# Nanobody substitutions against a C1q domain-containing protein

The target was a C1q domain-containing protein from Pinctada imbricata.

Target sequence: MTRNLKAPSPIYFSATLSSTFITTKSSDILVYNNVITNKGNGYNPSNGTFVCPRDGTYLIAYSVLNKRQNTLHAYLRINGSDKIKAVARGDHTFTSAERVSIHELRKGDQVNVIVSEQGSQVFGYSFSNFAATYIPG

Starting nanobody, numbered sequentially along the chain: EVQLQASGGGLVQPGGSLRLSCAASGISVSISEMSWYRQAPGKQREVVATISISGITNYQDSVEGRFTISRDMAKNTVYLQMNSLKPEDTAVYFCNAVDVRPGINDYWGQGTQVTVSS

Predicted starting complex, target first:
Amino acid sequence: MTRNLKAPSPIYFSATLSSTFITTKSSDILVYNNVITNKGNGYNPSNGTFVCPRDGTYLIAYSVLNKRQNTLHAYLRINGSDKIKAVARGDHTFTSAERVSIHELRKGDQVNVIVSEQGSQVFGYSFSNFAATYIPG
Amino acid sequence: EVQLQASGGGLVQPGGSLRLSCAASGISVSISEMSWYRQAPGKQREVVATISISGITNYQDSVEGRFTISRDMAKNTVYLQMNSLKPEDTAVYFCNAVDVRPGINDYWGQGTQVTVSS
């Protein structure tokens, strides 16, 4: 006889940049504005921020395609604290950086992607993305 | 053969206006990301404005509210309307087109000089 155990309701989002984003200040938030999916409604495409809807373990991924900037530094930011860093060095070419990490989050925690350099270009057209999923158990 | 021909530069007083044009051939402005860049003497080339294939525009902070990128698909031409010009806008301005398909290919026009001085 198998026990009838139900997993918690799923929480996940996936978003891309629809067009090239130009940062307007240092440590600017990348607003991945093109929502592919947003189960649990934690991701806000108007400000680029995931607000954690439920305590637990989350897999979080981001990518940036650097459009011809010499160097682009990106960070995963959790509640204003910079965590997982990426660097894309371009020397007049298109270069990318990607990070995947696992975090314990609490309800209300804010997660977004930051670019250090003002005037940087992150290429759109789904070449750059931001996603997270709750991991049951 | 892809060609981007930028024109419309010149000498202008502070507070003045210029309109730059970038006529494209061999590539369509409607299916390319179009951008204007500028390079001042001794500085790195920097993005000024972009217009996406869907018409979404983005600007460098220092020009937002003063510059407008636009395109005329019938003329296959991209424009940069530059208002309230300042001496720090002095640079060579370049247009750029990016094919957004896999294998990303981009193309550059020759620059046009903009000089803002009294």

All structures and binding outcomes described here were computed predictions, not measurements.

## 1. S52Y/V100K

In the starting nanobody, S52 in CDR2 rested against target Y125, and V100 in CDR3 touched target F123 and Y125. The substitutions were predicted to destabilize the complex severely, and the start remained the running best. No reliable binding mode emerged. Bulk at 52 or charge at 100 may have suited this aromatic patch poorly.

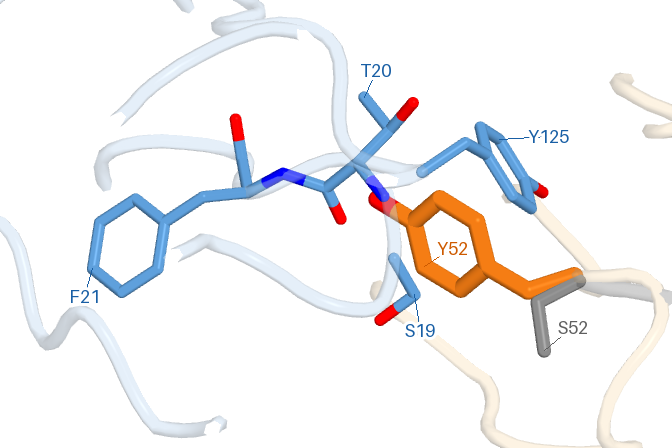
S52Y overlaid on the earlier pose near target S19, T20, F21 and Y125, with the old side chain gray, the new one orange and target residues blue. Only one of the repeated predictions is pictured each time, with dashes for its possible hydrogen bonds; the text goes by what most predictions agree on, which may be fewer bonds.

## 2. I31R/I53F/I56N/P102D

In CDR2, I53 lay against target Y125 and I56 against target S19, while binder I31 and P102 had no lasting contacts. Computed binding stayed about level, and the mutant was set aside. F53 still met target Y125, but N56 lost target S19. Binder V100 traded target Y125 for F127, and binder D106 reached target F94. The contact at 56 seemed dispensable, unless these shifts compensated.

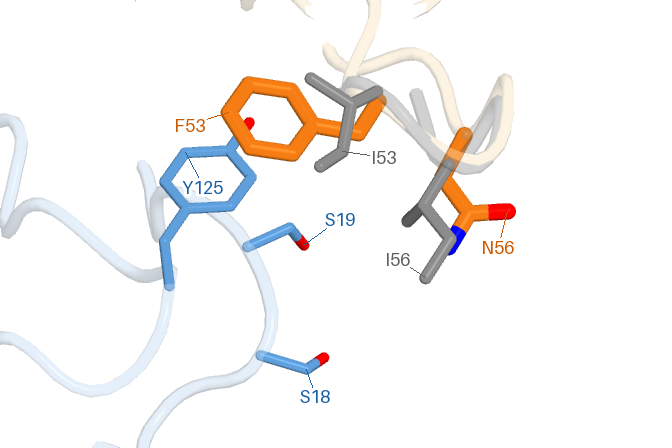
I53F and I56N with target S18, S19 and Y125.

## 3. E33L/S52Y/D106Q

E33 in CDR1 formed a salt bridge with target K67, hydrogen-bonded to target T20 and Y125, and leaned on that tyrosine, as did binder S52. D106 in CDR3 paired with target R68. The modelled interface deteriorated sharply, and the running best stood. The mutant could not be placed reliably. Removing the acids that faced basic target residues was a plausible cause, although S52Y, shared with mutant 1, was also suspect.

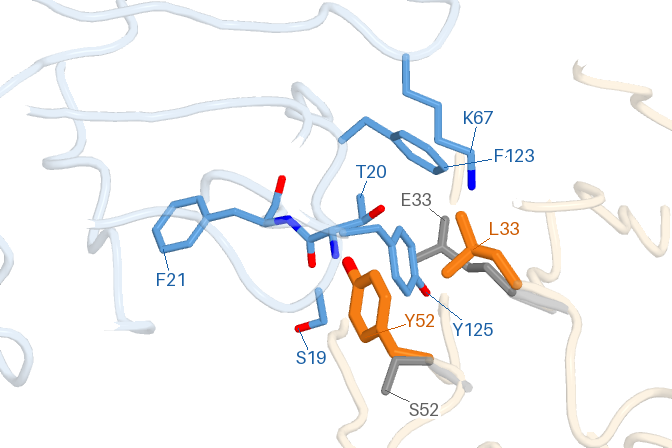
E33L and S52Y overlaid on the earlier pose near target T20, K67, F123 and Y125.

## 4. S52T/I56N/V100I/R101S

Binder S52 touched target Y125, I56 touched target S19, and V100 met target F123 and Y125; binder R101 had no steady partner. Predicted stability was essentially unchanged, and nothing was carried forward. I100 extended to target F127, T52 switched to target S19, and binder I53 gained a backbone hydrogen bond to target Y125. However, N56 lost its contact, and binder N58 lost its hydrogen bond to the target T20 backbone. Gains and losses may have cancelled.

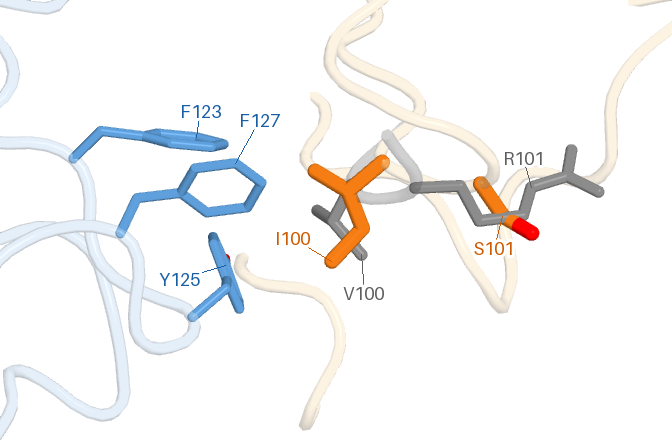
V100I and R101S with target F123, Y125 and F127.

## 5. S28T/I31L/S32N/V98I

The CDR1 residues S28, I31 and S32 made no persistent contact, whereas V98 in CDR3 sat against target F94 and F123. Computed binding went down, and the mutant was dropped. No dependable pose was available to explain the loss. Isoleucine may have crowded those phenylalanines, but an effect on CDR1 shape was also possible.

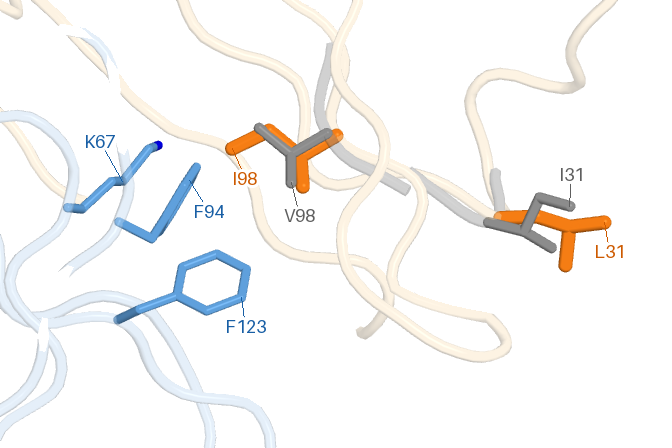
V98I and I31L with target K67, F94 and F123.

## 6. E33I/T50L/V98F/I104M

Binder E33 made polar links to target T20, K67 and Y125, and binder T50 grazed target T20, I22, K67 and Q121. In CDR3, V98 and I104 both met target F94 and F123, with I104 also reaching target F127. The combination was predicted to destabilize the complex greatly and was discarded. Its placement was uncertain. Losing the glutamate echoed mutant 3 and enlarging position 98 echoed mutant 5, though neither effect was isolated.

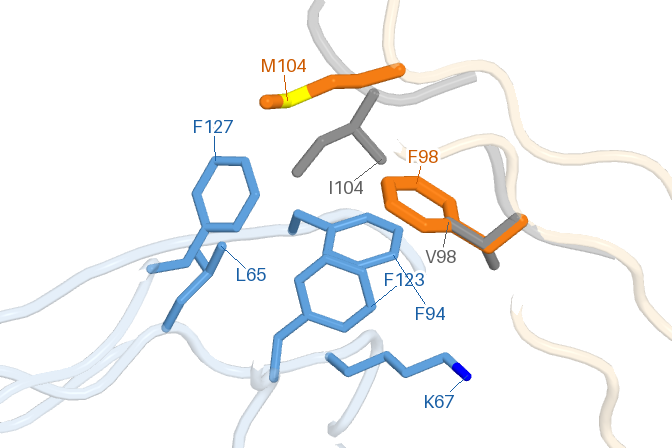
I104M and V98F overlaid on the earlier pose near target L65, K67, F94, F123 and F127.

## 7. S52T/V100F

Binder S52 and V100 both contacted target Y125, and V100 also lay against target F123. Computed binding fell steeply, leaving the running best in place. No convincing pose was found. Because S52T had been tolerated in mutant 4, V100F was the likelier cause: a site that accepted isoleucine may have lacked room for a rigid ring.

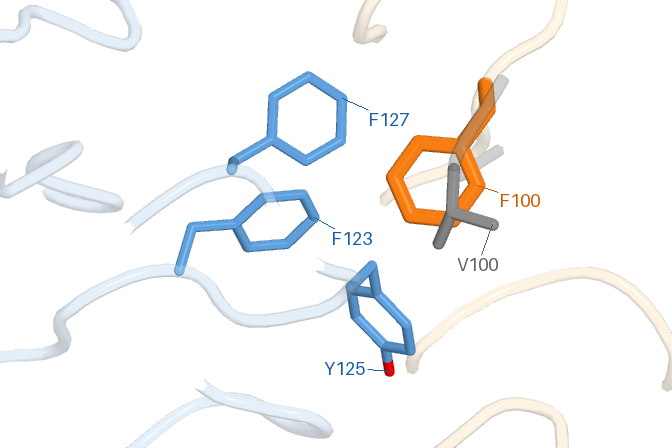
V100F with target F123, Y125 and F127.

## 8. I53L/I104Y

Binder I53 touched target Y125, and I104 nestled against target F94, F123 and F127. The modelled interface was about as good as before, and the mutant was not retained. L53 preserved its contact, while Y104 kept target F94 and F127 and exchanged F123 for L65. Position 104 apparently had room for a ring, which redistributed the hydrophobic contact without evident benefit.

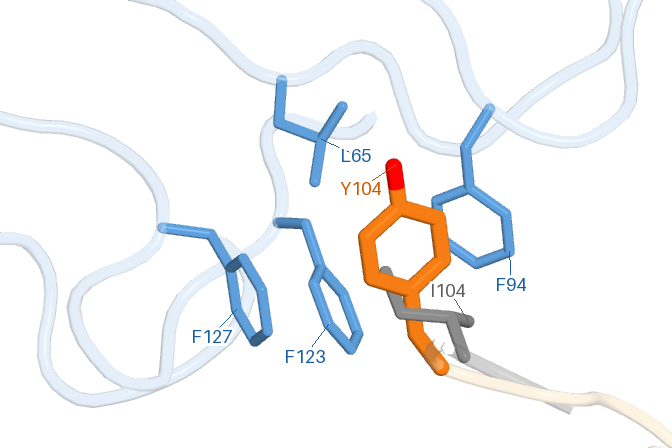
I104Y with target L65, F94, F123 and F127.

## 9. S32N/I56T/N58R

In CDR2, N58 hydrogen-bonded to the target T20 backbone and touched target I22, and I56 met target S19. Binder S32 had no regular partner. These substitutions were predicted to stabilize the complex, and the mutant became the running best.

R58 gave up the hydrogen bond but lay against target F21 and I22, and binder T50 also settled onto that isoleucine. T56 only brushed target S19, and N32 stayed unengaged. Arginine's long aliphatic stem may have covered this hydrophobic stretch of strand better than asparagine, although it was not tested alone.

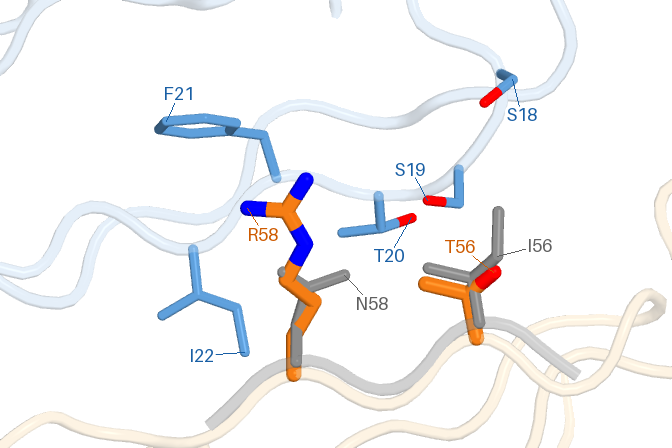
N58R and I56T with target S19, T20, F21 and I22.

## 10. S35T/I53T/D106L

Binder S35 hydrogen-bonded to target K67, I53 contacted target Y125, and D106 lay against target R68 in a salt bridge. The modelled interface deteriorated badly, so mutant 9 remained the running best. The new contacts could not be assigned. Leucine could not pair with arginine, making the lost acid a suspect, as in mutant 3, but either threonine may have contributed.

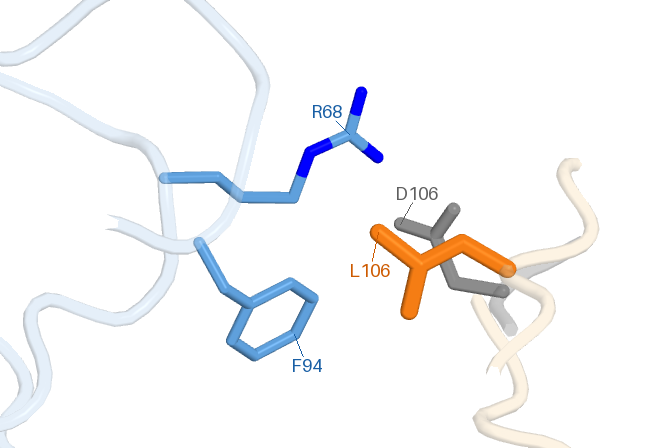
D106L overlaid on the earlier pose near target R68 and F94.

## 11. V29S/D106E

V29 in CDR1 had no stable contact, while D106 held the salt bridge to target R68. Computed binding went up, and both substitutions joined the running best.

E106 kept the bridge and added contact with target F94. Binder N32 now rested on target Y125 and formed a backbone hydrogen bond with it, while binder I53 and V100 left that ring. Binder N96 gained a hydrogen bond to target K67. Glutamate's reach may have helped, or serine at 29 may have let CDR1 settle closer to the target.

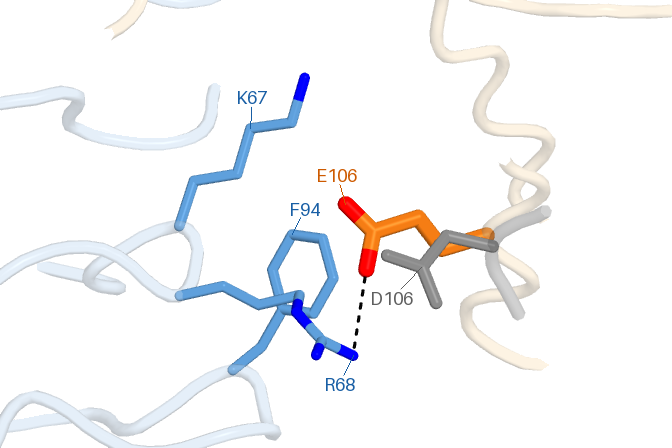
D106E with target K67, R68 and F94.

## 12. S30P/I31F/Y59F/P102Y

Binder Y59 skimmed target I22 and T24, and binder S30, I31 and P102 had no sustained contacts. The modelled interface improved, making this the running best. F59 remained peripheral and the other new residues made no steady contact, though framework W108 regained a contact with target R68 seen in the start. Direct contacts explained little; moving prolines into and out of the loops may have altered their preferred shapes.

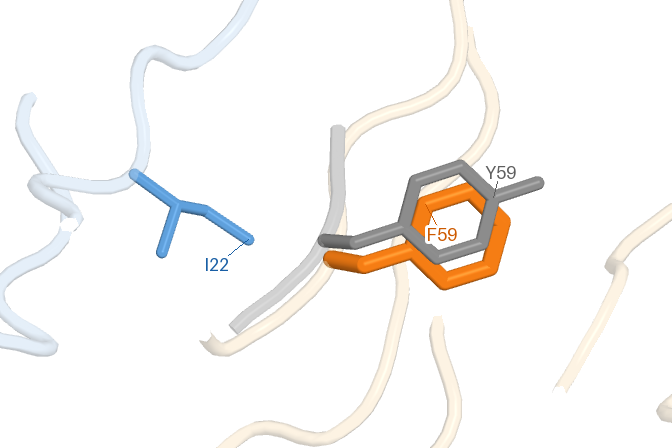
Y59F with target I22.

## 13. T50G/E106D

T50 in CDR2 leaned on target I22, and E106 touched target F94 and R68, forming a salt bridge with the latter. The pair was predicted to destabilize the complex strongly and was not kept. G50 lost its contact and binder T56 came away from target S19, whereas D106 retained the bridge and still touched target F94. Glycine was the likelier culprit, since it removed a contacting side chain and could have loosened CDR2.

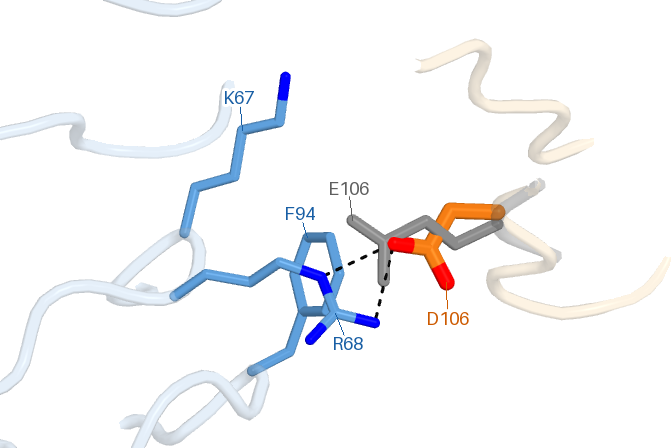
E106D with target K67, R68 and F94.

## 14. S29V/R101S/E106D

Neither S29 nor R101 of the binder had a steady partner, while E106 engaged target R68 and F94. Computed binding dropped far below that of mutant 12, which stayed the running best. D106 kept only the salt bridge. Binder N32 lost its hold on target Y125, binder I53 returned to that ring, and binder T56 left target S19. This largely reversed the changes in mutant 11, suggesting that position 29 influenced the interface indirectly through CDR1.

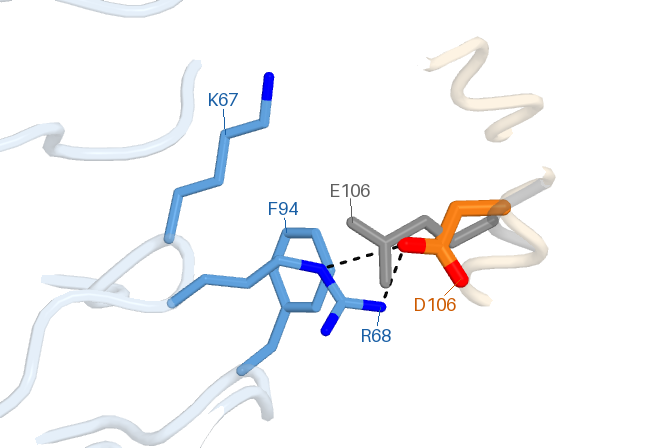
E106D beside target K67, R68 and F94.

## 15. S54G/F59Y/R101S/E106D

Binder S54 and R101 lacked lasting contacts, F59 lightly touched target I22 and T24, and E106 met target R68 and F94. Predicted stability held about level, and the running best was unchanged. D106 kept the salt bridge and the contact with target F94, Y59 stayed marginal, and G54 and S101 were unengaged. Tolerance of R101S and E106D here pointed to T50G and S29V as the main causes of the preceding losses, unless S54G or F59Y compensated.

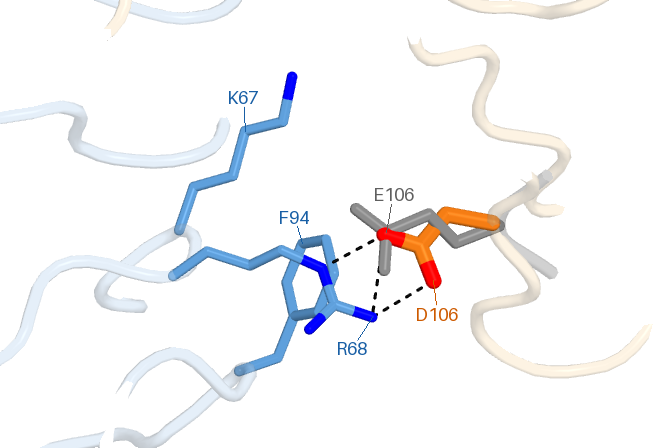
E106D shown with target K67, R68 and F94.

## The final design and what the target favored

Mutant 12 was the overall best, carrying V29S/S30P/I31F/S32N/I56T/N58R/Y59F/P102Y/D106E. Its computed binding was far above that of the start, and its interface was predicted with confidence.

Final sequence: EVQLQASGGGLVQPGGSLRLSCAASGISSPFNEMSWYRQAPGKQREVVATISISGTTRFQDSVEGRFTISRDMAKNTVYLQMNSLKPEDTAVYFCNAVDVRYGINEYWGQGTQVTVSS

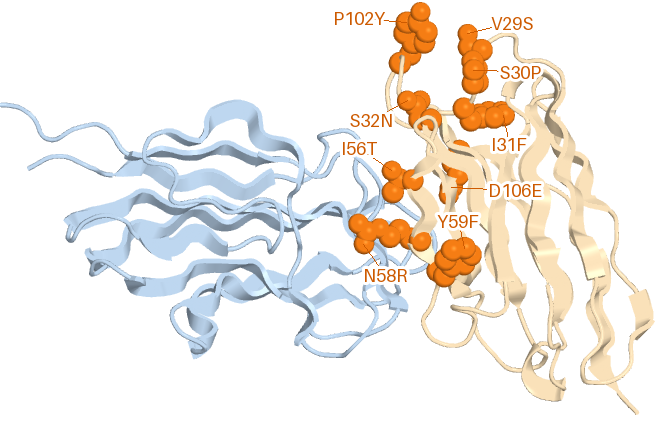
The whole final complex, with the target pale blue, the binder pale orange and side chains that differ from the start as orange spheres.

The predictions favored hydrophobic packing flanked by acids. Binder E33 paired with target K67 and hydrogen-bonded to target T20 and Y125, while an acid at 106, either glutamate or aspartate, paired with target R68. Binder V98, V100 and I104 covered the aromatic patch of target F94, F123 and F127. Compact aliphatic side chains appeared best at 98 and 100, whereas 104 also tolerated tyrosine.

In CDR2, the favored design placed threonine at 50 against target I22, arginine at 58 along target F21 and I22, and a small residue at 52 beside target Y125. In CDR1, serine at 29 accompanied the engagement of binder N32 with that tyrosine. The framework also contributed, with Y37 and Q44 hydrogen-bonding to target Q121 and N70, respectively, and V47 and W108 adding packing.

The predictions argued against neutralizing binder position 33 or 106, enlarging 98, or introducing lysine or phenylalanine at 100, tyrosine at 52, glycine at 50 or valine at 29. Because every mutant combined substitutions, each of these preferences remained an inference.